Student: The target is the DRBM domain of the Drosophila melanogaster maternal effect protein staufen: SPISQVHEIGIKRNMTVHFKVLREEGPAHMKNFITACIVGSIVTEGEGNGKKVSKKRAAEKMLVELQK

The starting nanobody, numbered sequentially along its chain, is: QVQLQESGGGLVQAGGSLRLSCTTSGRTSSINILSWFRQAPGEEREFVGAIIWSSGRTYYADSVKGRFTISRDNAKNTFYLQMNSLKTEDTAVYYCAADVPRPGGSSDDGYDYWGQGTQVTVSS

Computed backbone of the complex, before any changes:
């Protein structure tokens, strides 16, 4: 999974990987979540209708950043 | 291993401004995220805003966007919440909380360290 891949890269590069749900918005059945992924000084965020989806999307963006 | 102390609360009229401080001590270099929360009597604790230590990027709840600003003073190990255009709805105990990364990851939703809180009362 993208989340696992970010963690693997962190271990390999000796970098701390961190995820945090920053906010949730909207009515209960239509909640929108924003989750941050932080690796060193790089920060990405993902948005989704669930905490897991937003975390996955943040990790996907982080993988792109880490491959640069 | 991280201690947090809020200060700067008090009574202020609606439309006014107030700046809260969160002084950090201990292993402060380990802090990854600092967040502000608030809780009014009989209500659940509500996210106010956060600052990412490494980037300085800030995030805010919709109810406070454009009125509240988070900043930091690394030399003093202090974070600030500048609250402008205050409303009676902003009345609450305000808490700062710190997230410290751990081997194996920290909780996505929780914070490891909390201050004791400072009361903000906004009168009409």
């Amino acid at each position: 999974s993208p989340i696992s891949q970010v963690h693997e890269i962190g271990i390999k590069r000796n970098m701390t990987v961190h995820f945090k749900v920053l906010r949730e918005e909207g009515p209960a059945h239509m909640k929108n979540f924003i989750t941050a992924c932080i690796v060193g000084s790089i920060v990405t965020e993902g948005e989704g209708n669930g905490k897991k989806v937003s975390k996955k999307r943040a990790a996907e963006k982080m993988l792109v950043e880490l491959q640069k | 291993q991280v201690q947090l102390q809020e200060s700067g609360g008090g009574l202020v009229q609606a439309g006014g401004s107030l700046r809260l401080s969160c002084t950090t001590s201990g292993r402060t270099s380990s802090i990854n995220i600092l967040s502000w929360f608030r809780q009014a009597p009989g209500e659940e604790r509500e996210f106010v805003g956060a600052i990412i230590w490494s980037s300085g990027r800030t995030y805010y709840a919709d109810s406070v966007k454009g009125r509240f600003t988070i900043s930091r003073d690394n030399a003093k190990n202090t974070f600030y919440l500048q609250m402008n255009s205050l409303k009676t709805e902003d009345t609450a105990v305000y808490y700062c909380a710190a997230d410290v990364p751990r081997p194996g990851g920290s909780s996505d939703d929780g914070y490891d360290y909390w201050g004791q809180g400072t009361q903000v009362t906004v009168s009409s």

Tutor: Every structure and outcome here is a prediction, and none comes from measurement.

Student: The first mutant combines S55V in CDR2 with D99Q and S106T in CDR3. How does it fare?

Tutor: Binder D99 forms a salt bridge with target K20 and a hydrogen bond to H18. S55 only grazes target S41 and V43, as S106 does H18. The mutant is predicted to bind worse, so the starting design remains the current lead. No reliable bound arrangement emerges. Losing the charge opposite K20 may matter, but the substitutions cannot be separated.

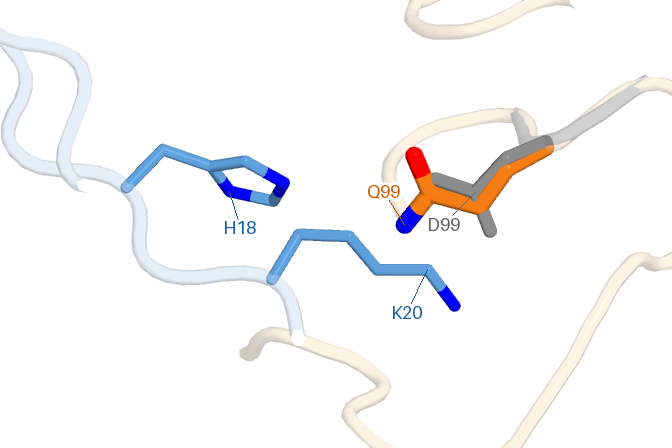
D99Q near target H18 and K20, with the old binder laid onto the new pose, the old side chain gray, the new one orange and target residues blue. Dashes in these pictures mark polar contacts in a single prediction; the description keeps to bonds found in a majority of the models.

Student: What about I33Y, R57V and S107E?

Tutor: In CDR1, I33 rests against target K20 and I38. R57 in CDR2 pairs with target E45, and S107 in CDR3 makes a backbone hydrogen bond to K20. The combination is computed to be unfavorable. Its placement is too uncertain to read contacts from, though valine cannot keep the salt bridge, which could contribute.

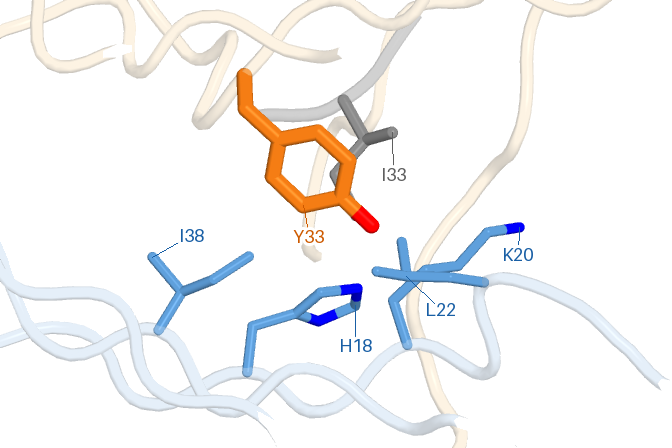
I33Y beside target H18, K20, L22 and I38.

Student: And I52Y alone?

Tutor: I52 in CDR2 lies against the hydrophobic target residues I38 and V43. The substitution is predicted to weaken binding. With no dependable model of the complex, it is unclear why tyrosine is disfavored in this background.

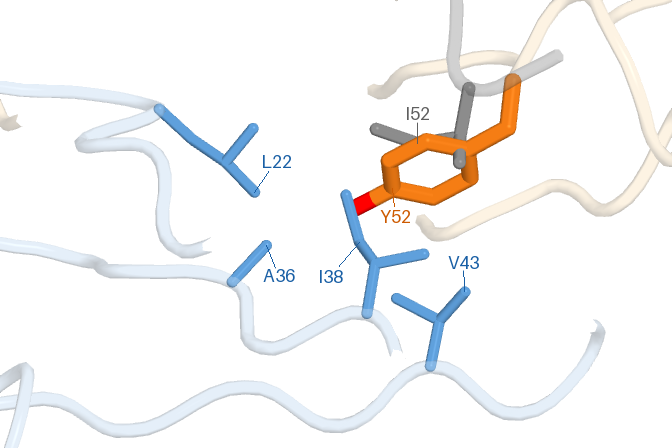
I52Y with target L22, A36, I38 and V43.

Student: What does D108F do in CDR3?

Tutor: D108 has a salt bridge with target K55 and a backbone-to-backbone hydrogen bond with V21. This mutant is predicted to bind better and becomes the current lead. Phenylalanine keeps the backbone bond and nestles among target F19, K20, V21, T35, K51 and K55, between strands and helix. Lysines have long hydrocarbon stems, so covering this surface with a ring probably repays the lost charge pair.

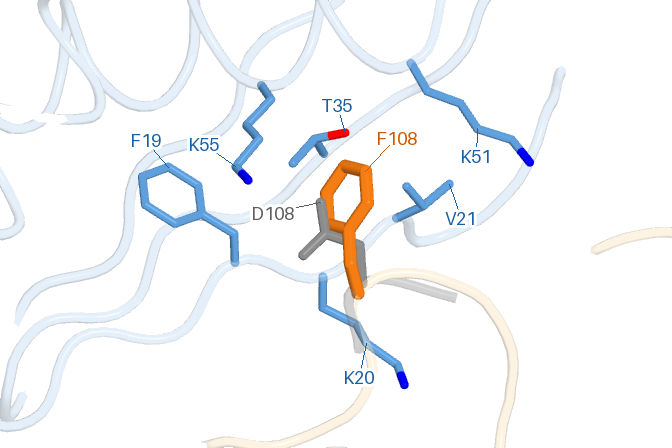
D108F among target F19, K20, V21, T35, K51 and K55.

Student: Suppose N32Y, S54N and S107N are added.

Tutor: N32 in CDR1 skims target H18 and I38, S54 in CDR2 skims I38, G40 and S41, and S107 has its backbone bond to K20. Together they are predicted to strengthen binding greatly, and all are carried forward. Y32 now packs against H18 and I38, while N54 stays peripheral and N107 keeps the backbone bond. Binder D109 gains packing on target K51, and binder I33 loses it on L22 and I38. The tyrosine's broad ring is a plausible contributor, though its effect is not isolated.

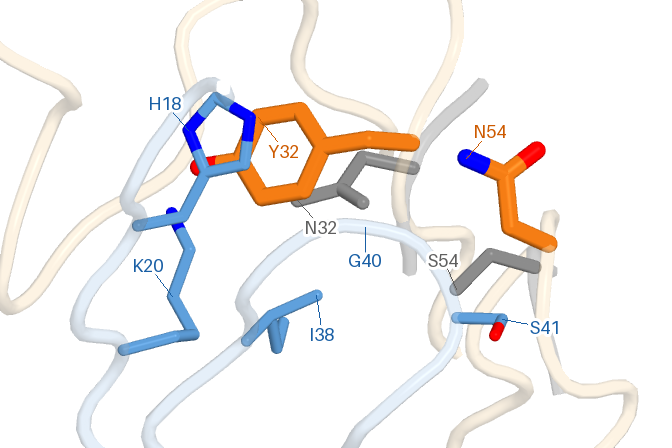
N32Y and S54N near target H18, I38, G40 and S41.

Student: What happens with I52Y now, together with S55A?

Tutor: I52 still rests on target I38 and V43, and S55 brushes S41 and V43. The pair is computed to be favorable and joins the current lead. Y52 covers target A36, I38 and V43 and hydrogen-bonds to E45, while A55 makes only light contact. Binder Y59 loses its own hydrogen bond to E45 but gains packing on target I34. Since I52Y alone is unfavorable in the starting design, its value seems to depend on context, whether A55 or the intervening substitutions.

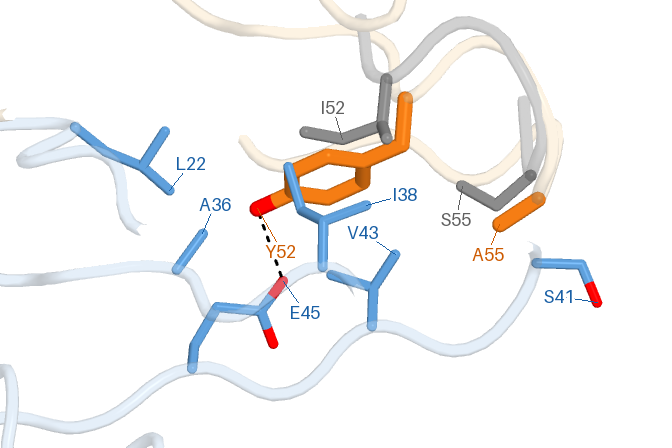
I52Y and S55A with target A36, I38, S41, V43 and E45.

Student: How about Y32N, Y52I and R57S?

Tutor: The two tyrosines cover target H18, A36, I38 and V43. R57 pairs with target E45, lies against V43 and hydrogen-bonds to its backbone. The mutant is predicted to bind far worse. N32 and S57 hardly reach the target, and I52 retains I38 and V43 without A36 or the bond to E45. Thinning several contacts across the strands at once probably explains the drop.

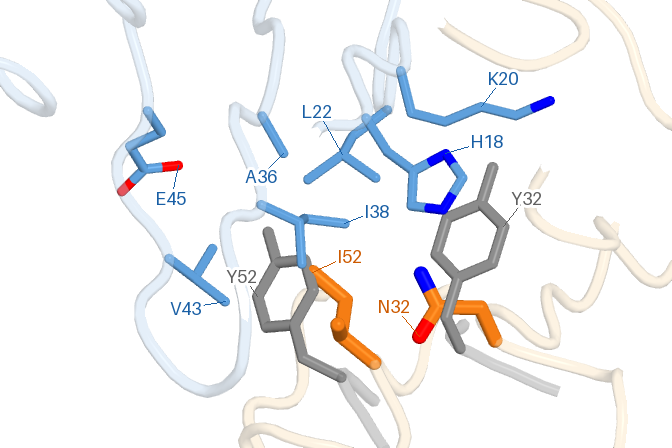
Y52I and Y32N near target H18, A36, I38, V43 and E45.

Student: What about W53V in CDR2?

Tutor: W53 has no persistent contact with the target. The substitution is predicted to strengthen binding and is kept. Valine makes no lasting contact either, so the interface does not explain the gain. An effect on loop shape is one possibility.

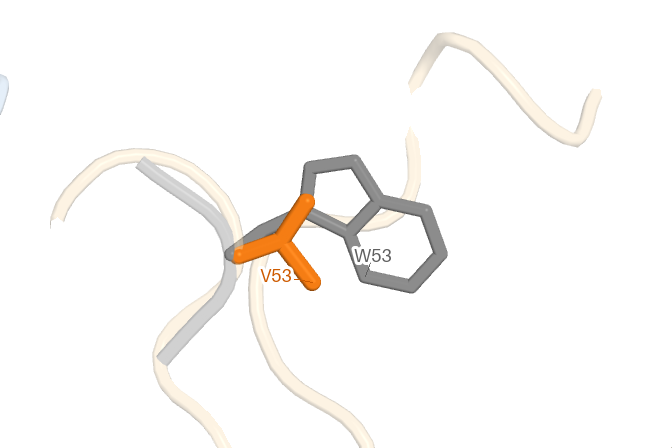
W53V, with no target residue close enough to be drawn.

Student: And A55Q with N107Q?

Tutor: In the current lead, A55 sits against target S41, and N107 has the backbone bond to K20. This pair is computed to be strongly unfavorable. Q55 touches S41 and V43 and bonds to the S41 backbone, and Q107 adds a backbone bond to target H18. However, binder I33, Y52 and R57 lose packing on target K20, I38 and V43, respectively. The longer side chains may shift the loops, gaining hydrogen bonds at the cost of fit.

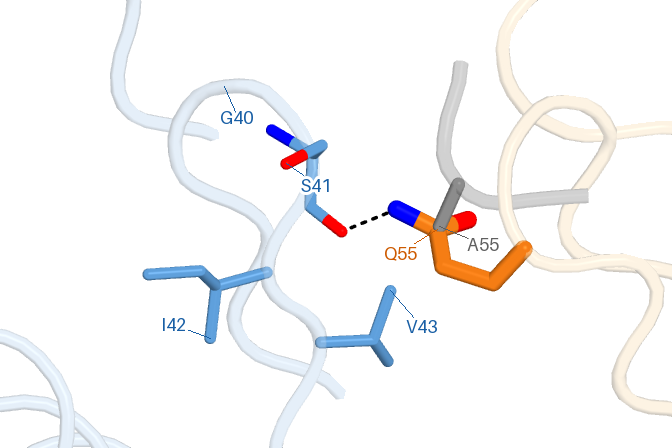
A55Q beside target G40, S41, I42 and V43.

Student: What does R57N do by itself?

Tutor: R57 holds target E45 by a salt bridge and also engages V43. Predicted binding is about unchanged, and the current lead keeps arginine. N57 only grazes V43, but binder N54 gains contacts with target G40 and S41. These may compensate, or the salt bridge may simply be worth little.

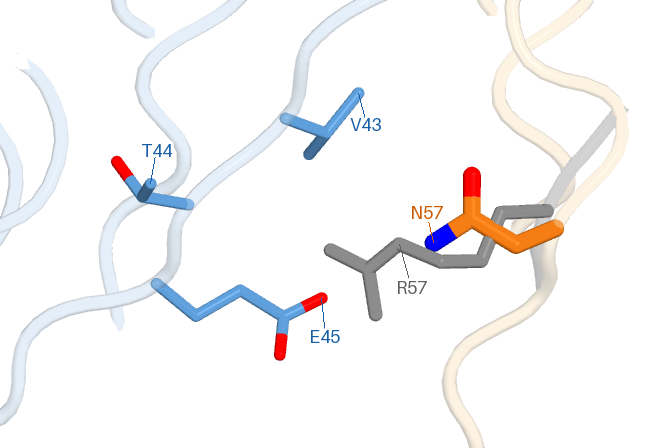
R57N near target V43, T44 and E45.

Student: How does D109W in CDR3 fare?

Tutor: D109 lies against target V21 and K51 and forms a salt bridge with that lysine. The substitution is predicted to weaken binding sharply. Tryptophan still touches K51 but loses both the charge pair and V21. This position appears to need a compact acid, even though its neighbor at 108 suits a ring.

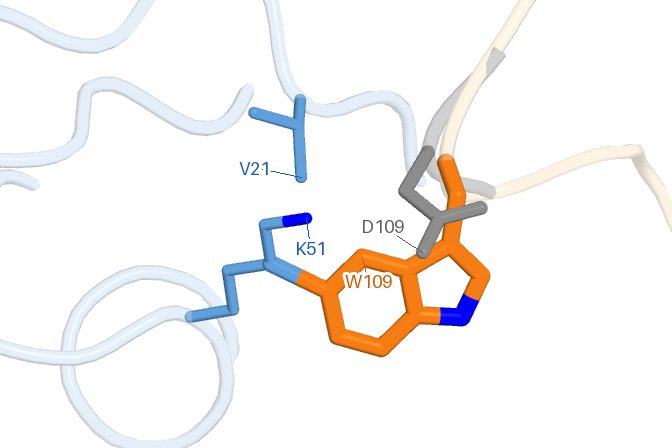
D109W with target V21 and K51.

Student: And D99E?

Tutor: D99 sits against target K20 in a salt bridge. The mutant is predicted to bind worse. Glutamate scarcely contacts K20, and binder I33 loses its packing there too. The charge is the same, so the extra methylene probably puts the carboxylate out of position.

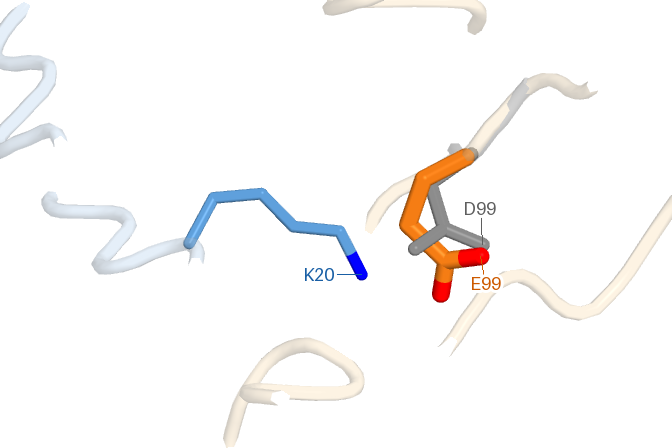
D99E beside target K20.

Student: What about N54S?

Tutor: N54 lightly touches the target loop at G40 and S41. The reversion is computed to be roughly neutral, so N54 stays. Serine makes the same faint contacts, which suggests that S54N contributes little to the earlier gain with N32Y and S107N.

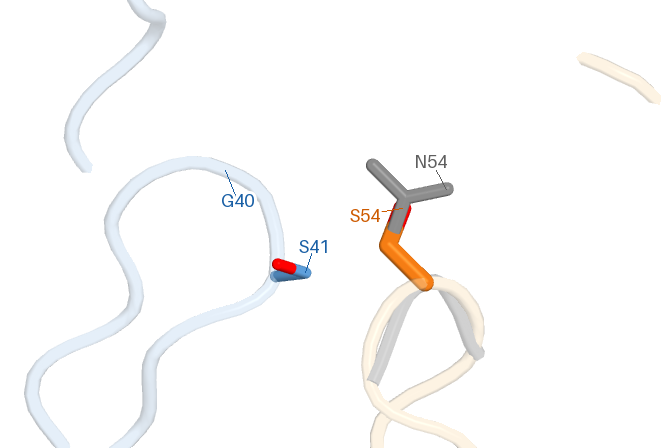
N54S near target G40 and S41.

Student: What happens with F108M?

Tutor: F108 contacts target F19, K20, V21, T35, K51 and K55. The mutant is predicted to bind about equally well, and the current lead keeps phenylalanine. Methionine preserves the backbone bond to V21 and all that packing except T35. Hydrophobic bulk therefore seems to matter more than aromaticity.

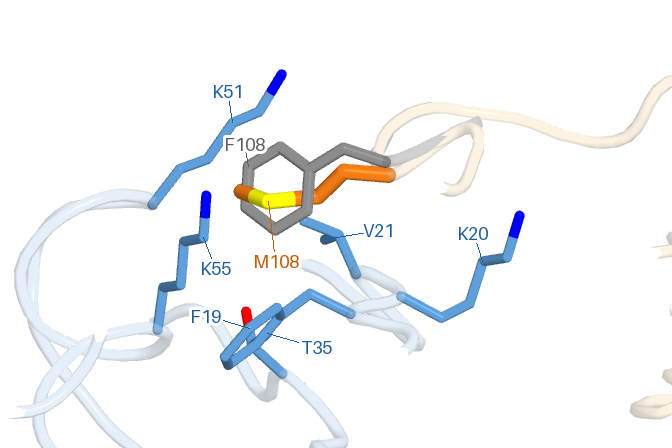
F108M among target F19, K20, V21, T35, K51 and K55.

Student: And Y32Q, A55Y and F108D together?

Tutor: Y32 covers target H18 and I38, A55 touches S41, and F108 fills the site between strands and helix. The combination is computed to be highly unfavorable and yields no trustworthy binding geometry. Removing two packing rings while enlarging position 55 is a likely cause, but the share of each is unknown.

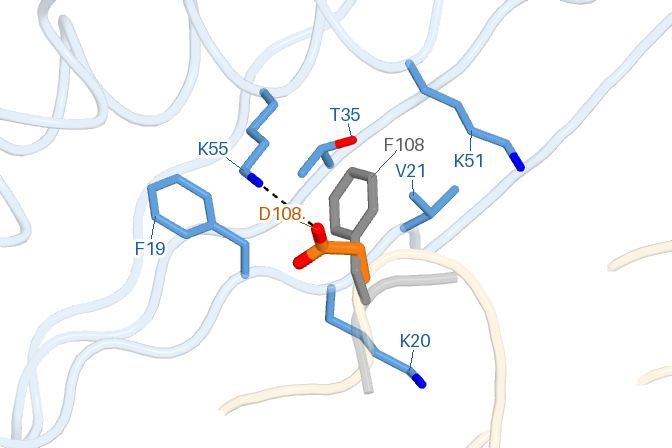
F108D with target F19, K20, V21, T35, K51 and K55.

Student: Which design is best overall?

Tutor: The current lead, carrying N32Y, I52Y, W53V, S54N, S55A, S107N and D108F, is predicted to bind far better than the start, with a confidently modelled interface. Its sequence is: QVQLQESGGGLVQAGGSLRLSCTTSGRTSSIYILSWFRQAPGEEREFVGAIYVNAGRTYYADSVKGRFTISRDNAKNTFYLQMNSLKTEDTAVYYCAADVPRPGGSNFDGYDYWGQGTQVTVSS

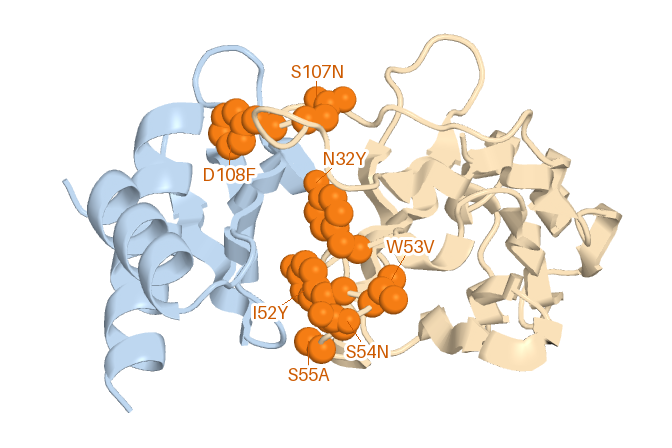
The whole final complex, with the target pale blue, the binder pale orange and side chains that differ from the start as orange spheres.

Student: So what does this target want from a binder?

Tutor: The predictions favor broad packing across its strands, with well-placed acids opposite its lysines. In CDR3, that means a large hydrophobic residue at 108, phenylalanine or methionine, with its backbone bonded to target V21. It also means aspartates at 99 and 109, facing target K20 and K51.

They also favor designs with tyrosine at 32, over target H18 and I38, and at 52, over A36, I38 and V43 and bonded to E45. Both gains come in combinations, however, and Y52 alone is unfavorable in the starting design. Framework F47 and Y59 add packing around target L22, though neither is varied. Binder position 53 does better with valine than tryptophan, while 54 tolerates serine and 57 asparagine.

The predictions argue against lengthening the acid at 99 or replacing the one at 109 with a bulky ring. Less certainly, they discourage larger side chains at 55 and 107, where extra hydrogen bonds can come with lost packing elsewhere.